Substitutions in a minibinder against arogenate dehydrogenase

Target, arogenate dehydrogenase from Cyanophyceae: MKIGIVGLGLIGGSLAIDWHPHHRIIGVSRSAETIRQALEAGIIEDGGASLALLSGCEVIFICTPIDHVLSAIEALAAVVPTGTVLSDVASVKGAIVPAAEALWPTFVGGHPMAGSAAQGLAAAQARLFVGRPYVFTPTAATPKAALEVVAGLVGQLGARIYYCAAAEHDRAVARISHLPVFVSAALLANLEASGDALAAELASSGFFDTSRVGGGNPQLGTAMAAWNREALLAELHRYREQLAFFEQQIALGEWQALEQSLQRCQQVRRQIFAPPPATGDSG

Starting binder: MSLKFSDMTDEELRDFARFLAELYLKDPENFHMPGVDPRDGEEKMKKSPLPKLAKYFREALKELKEEQQ

Co-folded model of the target and the binder:
């Protein structure tokens, strides 16, 4: 299959690496150096800065930053044939999917749950998606053949494919991905605002681990808030309620109740990250 | 606005559920839809945010298996 990739960073480059043995990959990037490196690595057969290079592709994955996805679709609409399948990889679906479908009817919203702070083609790696969730957010308007094409390609990556509505996706990722960025950043902001040089000197592995994602790419965190604003605000409010609950238990000296609350948190974490049970086929 | 499956009409949900069931039968290893997928177990099904879609998916899956026999 002839596959176009717009943006050859961590995600787009990793798609190119995994697909190039069995597919013809055409890459588009604004970086001539990135194109040169991808050509030298043999993961694309052709590439450049012009989206017109993608006019012969059967499917195109838009792996740009989220704030460029819709403009990329508009530009592609001018240069690719009607019926070309487009999919994105952005971390927010609700603000993308309806607008993308209005611009291009054969669009399928997607989001690989590959987590890394690393950027650029140098961070791309083989088998990035193996065993990781890859979410598709089809609508009633999504053409069946288009979804089959992208699901087939993603299945070749060894990903675990999930289907949900865009609103359900955005609520879930606000909860498990976006909220943690801002909670983590708030740990850093709180320490800075205190001016406590002793606390800064004593910071150790616990603070290092919990502040990691809050110290990540500010443009990415800002985009999460801007593109998933309503869902993230709701989760921030819910999180503050949980903090208020712990604060009240501490203030009242309810040590047994506090321990039970923390034991429940321990159980929840174990459940989320437990290995899946051996498959019992219910079919 | 097509942000939620619950905004679909019953006819749209039945057609969509049949399509999802076809995807499932083609490659069950690569189909995951919590609260809809019958392999998730009773607890997840009771908590399904999409009870109509789950029902129509199971009906469509049964119909498709019968058509293949």
């Amino acid at each position: 299959m002839k596959i176009g990739i717009v943006g050859l960073g961590l995600i787009g480059g990793s798609l190119a690496i995994d697909w190039h043995p069995h597919h013809r990959i055409i890459g588009v990037s604004r970086s001539a150096e990135t194109i040169r490196q991808a050509l030298e690595a043999g993961i694309i057969e052709d590439g450049g800065a012009s989206l017109a290079l993608l006019s012969g592709c059967e499917v195109i994955f838009i792996c740009t930053p989220i704030d460029h996805v819709l403009s990329a679709i508009e530009a592609l609409a001018a240069v690719v044939p009607t019926g070309t399948v487009l999919s994105d990889v952005a971390s927010v679906k609700g603000a993308i999917v309806p607008a993308a479908e209005a611009l291009w009817p054969t669009f399928v919203g997607g989001h690989p749950m590959a987590g890394s702070a690393a950027q650029g083609l140098a961070a791309a790696q083989a088998r990035l998606f193996v065993g990781r969730p890859y979410v598709f957010t089809p609508t009633a308007a999504t053409p069946k053949a288009a979804l089959e094409v992208v699901a087939g390609l993603v299945g070749q990556l060894g990903a675990r494919i999930y289907y949900c509505a865009a609103a359900e996706h955005d609520r879930a990722v606000a909860r498990i991905s976006h909220l943690p960025v801002f909670v983590s950043a708030a740990l850093l902001a709180n320490l800075e605002a205190s001016g406590d040089a002793l606390a800064a000197e004593l910071a150790s592995s616990g603070f290092f681990d919990t502040s990691r994602v809050g110290g990540g790419n500010p443009q990415l965190g800002t985009a999460m808030a801007a593109w998933n604003r309503e869902a993230l605000l709701a989760e921030l409010h819910r999180y503050r309620e949980q903090l208020a609950f712990f604060e009240q238990q501490i203030a009242l000296g309810e040590w047994q109740a506090l321990e039970q609350s923390l034991q429940r948190c321990q159980q929840v974490r174990r459940q989320i990250f437990a290995p899946p049970p051996a498959t019992g086929d219910s079919g | 606005m097509s942000l939620k499956f619950s905004d679909m009409t019953d006819e749209e949900l039945r057609d969509f559920a049949r399509f999802l069931a076809e995807l499932y039968l083609k490659d069950p290893e690569n189909f995951h839809m919590p609260g809809v997928d019958p392999r998730d177990g009773e607890e997840k099904m009771k908590k399904s945010p999409l009870p109509k879609l789950a029902k129509y998916f199971r009906e469509a899956l049964k119909e498709l298996k019968e058509e293949q026999q």

All structures and outcomes described here were computed, and none was measured experimentally.

Design 1. R39H increased predicted affinity over the starting binder and became the reference. Neither arginine nor histidine at this binder loop position touched the target consistently. Elsewhere, the salt bridge to target K144 passed from binder D15 to E22, and binder F19 lost contact with target E148. Any benefit was presumably indirect.

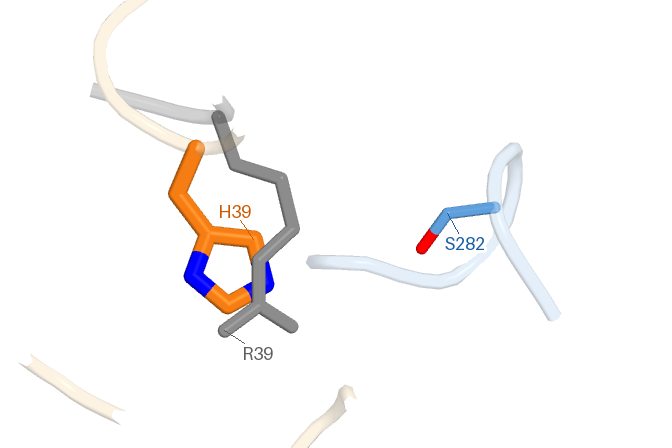
R39H near target S282, with the old side chain in gray, the new one in orange and target residues in blue. These views use one predicted model apiece and draw its polar contacts as dashes; some don't hold up in repeat predictions, and the text doesn't count them.

Design 2. With L50N, computed binding went up, and the substitution was carried forward. The leucine, in a binder loop, had made no lasting contact with the target, whereas asparagine formed a hydrogen bond to target E168. An amide can donate to a carboxylate as a hydrocarbon side chain cannot, which probably accounted for the gain.

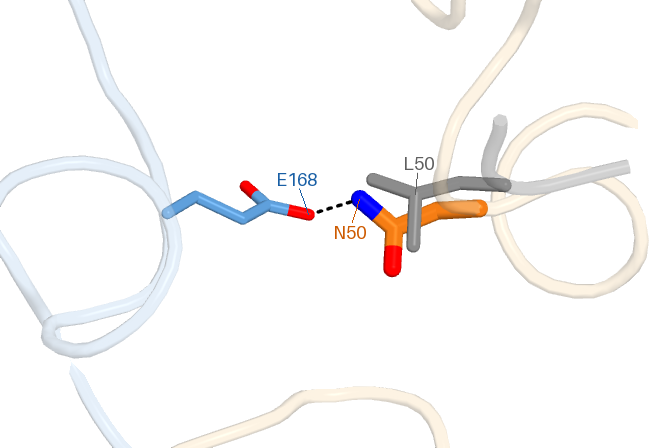
L50N with target E168.

Design 3. N30H was expected to reduce affinity and was not kept. The binder's loop asparagine had hydrogen-bonded to the backbone of target A159 and I161 and rested against I161. With histidine, only a backbone-to-backbone bond to I161 was present. The compact amide apparently fitted the edge of this target strand better than a ring did.

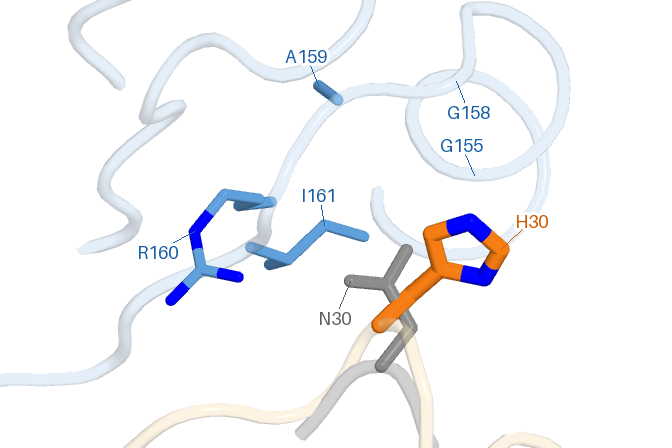
N30H with target G155, G158, A159, R160 and I161.

Design 4. K4W was expected to be a weaker binder than the reference and was set aside. Lysine, in the binder's N-terminal loop, had lain against target A167, and tryptophan also reached E168 and R171. The broader contact did not explain the decline, although a large hydrophobic ring may have been poorly suited to these charged neighbors.

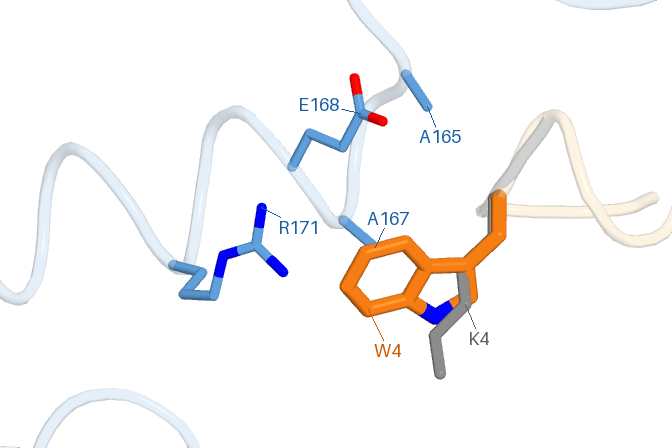
K4W with target A165, A167, E168 and R171.

Design 5. Predicted affinity decreased sharply with F31P, which was discarded. Binder F31 had packed against target Y163 from the loop that ran along the target strand, but the proline variant could not be placed reliably on the target. Proline removes the aromatic ring and constrains the backbone, and either might have mattered.

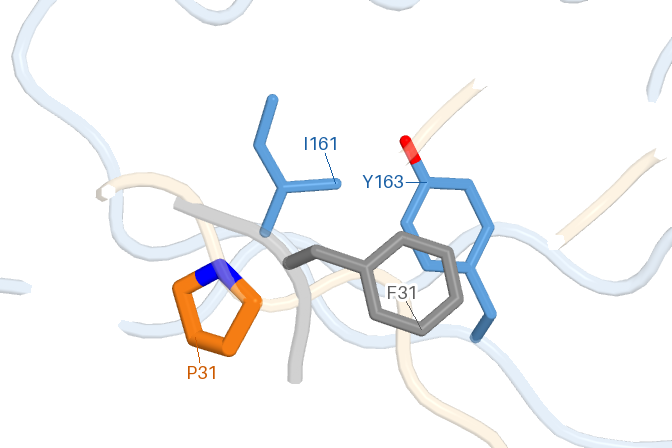
F31P laid onto the reference pose, with target I161 and Y163.

Design 6. H32Y was expected to reduce affinity greatly, so histidine stayed. Like histidine, tyrosine in this binder loop lay against target R160, I161 and Y162 and kept the backbone hydrogen bonds to I161 and Y163. The unchanged contacts offered no explanation for the loss.

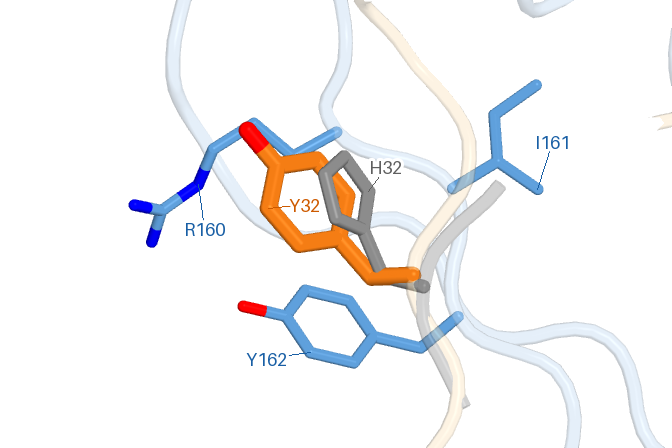
H32Y with target R160, I161 and Y162.

Design 7. For F31L, computed binding fell steeply, and the reference was unchanged. In place of the binder phenylalanine's defined contact with target Y163, the model gave no dependable binding arrangement. Leucine is hydrophobic and lacks proline's backbone constraint, so the missing ring was the likelier common cause.

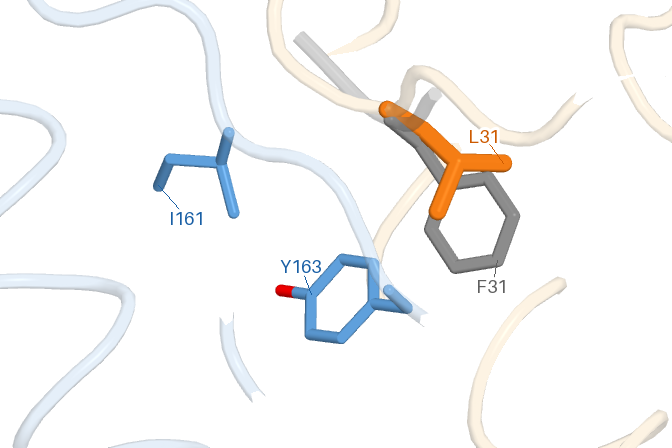
F31L with target I161 and Y163.

Design 8. L20M was expected to enhance affinity and joined R39H and L50N in the reference. Leucine in the binder's first helix had not engaged the target steadily, but methionine packed against target Y163, plausibly because its flexible, unbranched chain could reach the ring. Binder H32 also gained hydrogen bonds to target R160 and the backbone of I161, which may have contributed.

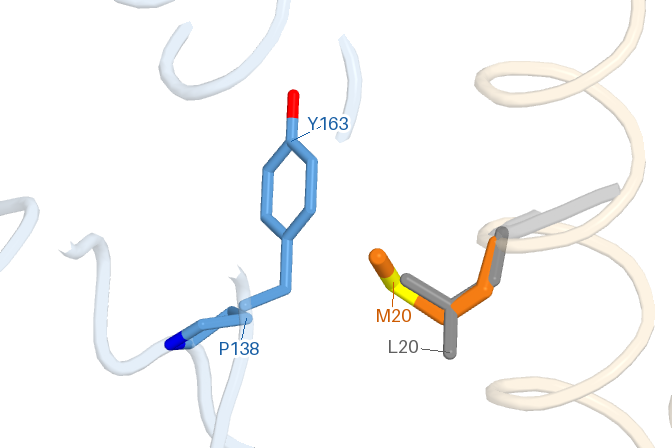
L20M with target P138 and Y163.

Design 9. H32L decreased predicted affinity and was not adopted. Leucine preserved the binder's backbone pairing with target I161 and Y163 and still touched R160 and Y162. It lost histidine's packing on I161 and its side-chain hydrogen bonds to R160 and the I161 backbone. Together with the tyrosine result, this suggested that the site favored both the size and the polarity of histidine.

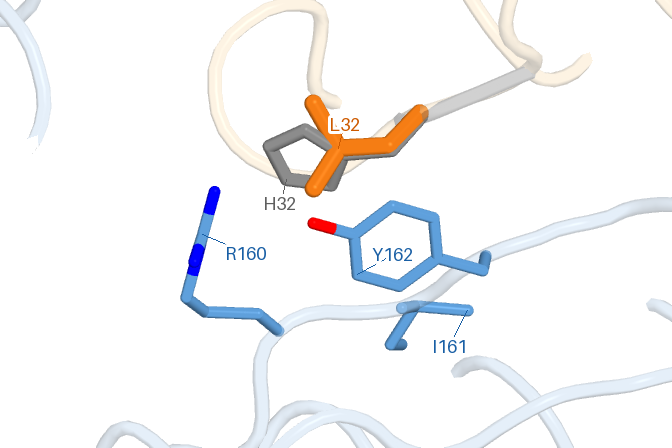
H32L with target R160, I161 and Y162.

Design 10. F31I was expected to be a much weaker binder and was dropped. As with proline and leucine, the binder's position became uncertain once the phenylalanine against target Y163 was replaced. The shared result pointed to a need for a flat aromatic side chain, although no other aromatic residue was tested there.

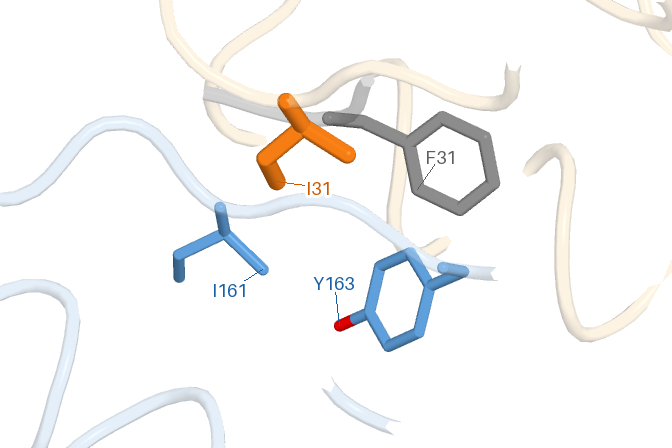
F31I with target I161 and Y163.

Design 11. Computed binding went down markedly with F5N, and phenylalanine was retained. In the binder's N-terminal loop, the ring had covered target C164 and A165, whereas asparagine found no stable partner. Binder L3 also lost its packing on target G94 and P98 and its backbone hydrogen bond to A166. F5 therefore appeared to anchor the surrounding segment on this nonpolar surface.

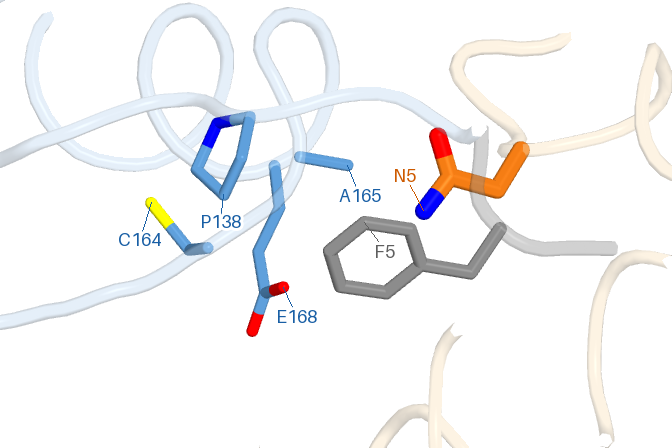
F5N with target P138, C164, A165 and E168.

Design 12. F16W brought a large decrease in predicted affinity and was not carried forward. Phenylalanine in the binder's first helix had sat against target P138 and T139, while tryptophan touched only P138. Binder M8 lost contact with target T139, binder E12 with target A140, and binder L3 lost its backbone bond to target A166. The bulkier ring may have displaced the binder from this target loop.

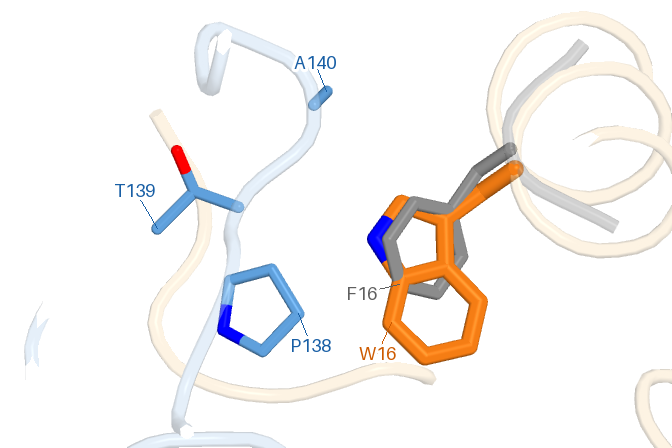
F16W with target P138, T139 and A140.

Design 13. F16I was also expected to reduce affinity strongly, leaving the reference as it was. Isoleucine only grazed target P138 and T139, where the binder's phenylalanine had packed. With both a larger and a smaller replacement disfavored, the site seemed to require a close match in shape.

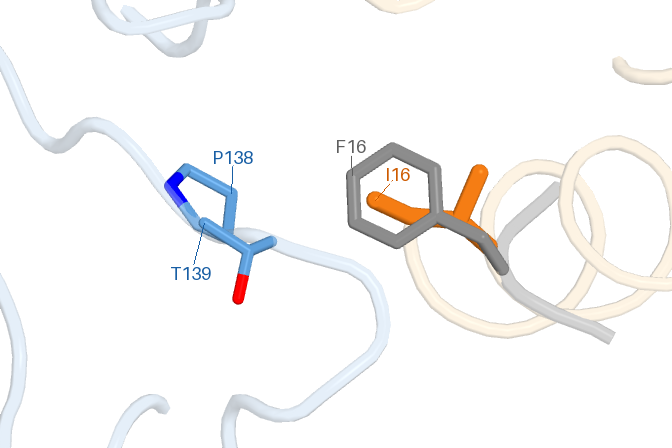
F16I with target P138 and T139.

Design 14. F19A left predicted affinity essentially unchanged and was not kept. Phenylalanine in the binder's first helix had contacted target K144 and L147, and alanine reached only K144. Binder M20 now met target L147 and binder L23 met target E148, while binder H32 lost its hydrogen bond to target R160. The neighboring helix residues may have compensated for the missing ring.

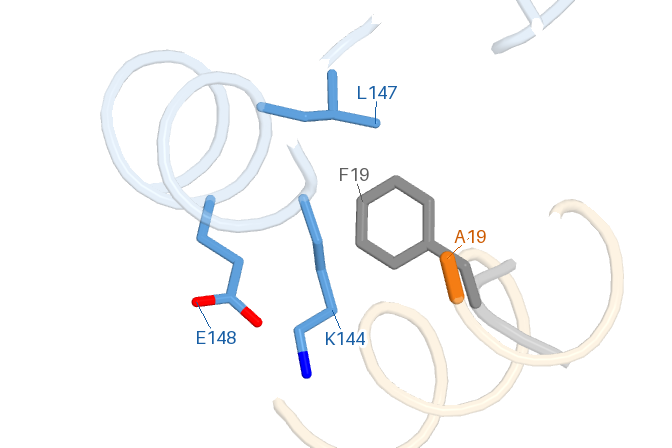
F19A with target K144, L147 and E148.

Design 15. With F19N, computed binding again stayed about level, and the reference stood. Asparagine touched target K144 but not L147. Binder M20 took up L147, and binder L23 and K26 packed on target E148, while binder H32 lost its side-chain hydrogen bonds to target R160 and I161. Unlike the other phenylalanines tested, F19 appeared dispensable.

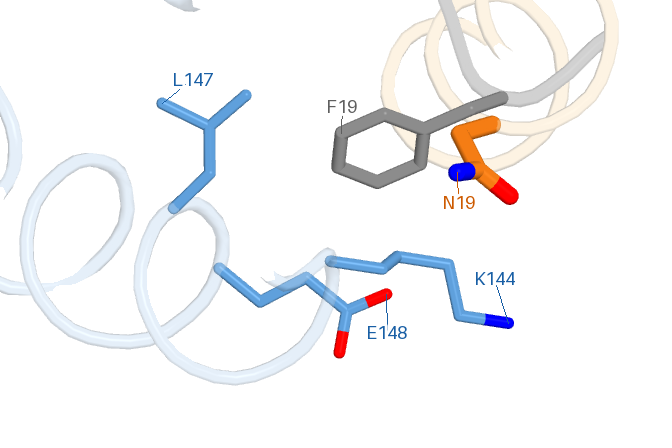
F19N with target K144, L147 and E148.

Design 16. K26Q was expected to bind about as well as the reference and did not replace it. The salt bridge from this helical binder lysine to target E148 became a hydrogen bond from glutamine, and binder H32 lost its bond to target R160. A neutral donor seemed to serve as well as a positive charge.

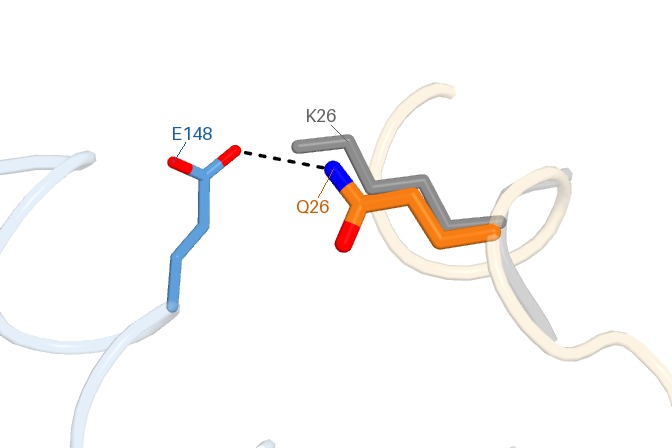
K26Q with target E148.

The best design overall was design 8, R39H+L50N+L20M. It had a confidently modelled interface and was expected to be a much stronger binder than the starting sequence.

Final binder: MSLKFSDMTDEELRDFARFMAELYLKDPENFHMPGVDPHDGEEKMKKSPNPKLAKYFREALKELKEEQQ

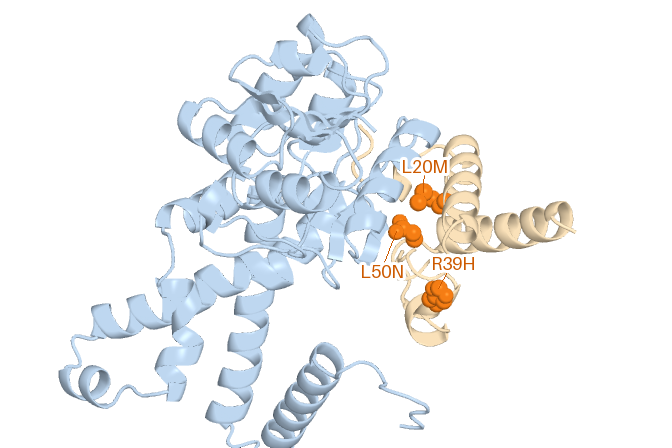
The final complex, with the target in pale blue, the binder in pale orange and side chains that differ from the start as orange spheres.

For this target, the predictions favored a binder loop paired backbone to backbone with the strand containing target R160 to Y163. Along that loop they preferred asparagine at binder position 30 for hydrogen bonds to the target backbone, phenylalanine at 31 against target Y163, and histidine at 32 beside target R160. They also favored phenylalanine at binder position 5 over target C164 and A165, and at 16 against target P138 and T139. Predicted affinity benefited from methionine at binder position 20 reaching target Y163, asparagine at 50 bonding to target E168, and histidine at 39, which made no steady contact.

The helical target surface around K144, L147 and E148 was more permissive, accepting small or polar residues at binder position 19 and a neutral donor at 26. The predictions most strongly disfavored nonaromatic replacements for binder F5, F16 and F31, and larger rings at 16 or 32. Histidine at 30, leucine at 32 and tryptophan at 4 were also expected to reduce affinity, the last despite touching more of the target.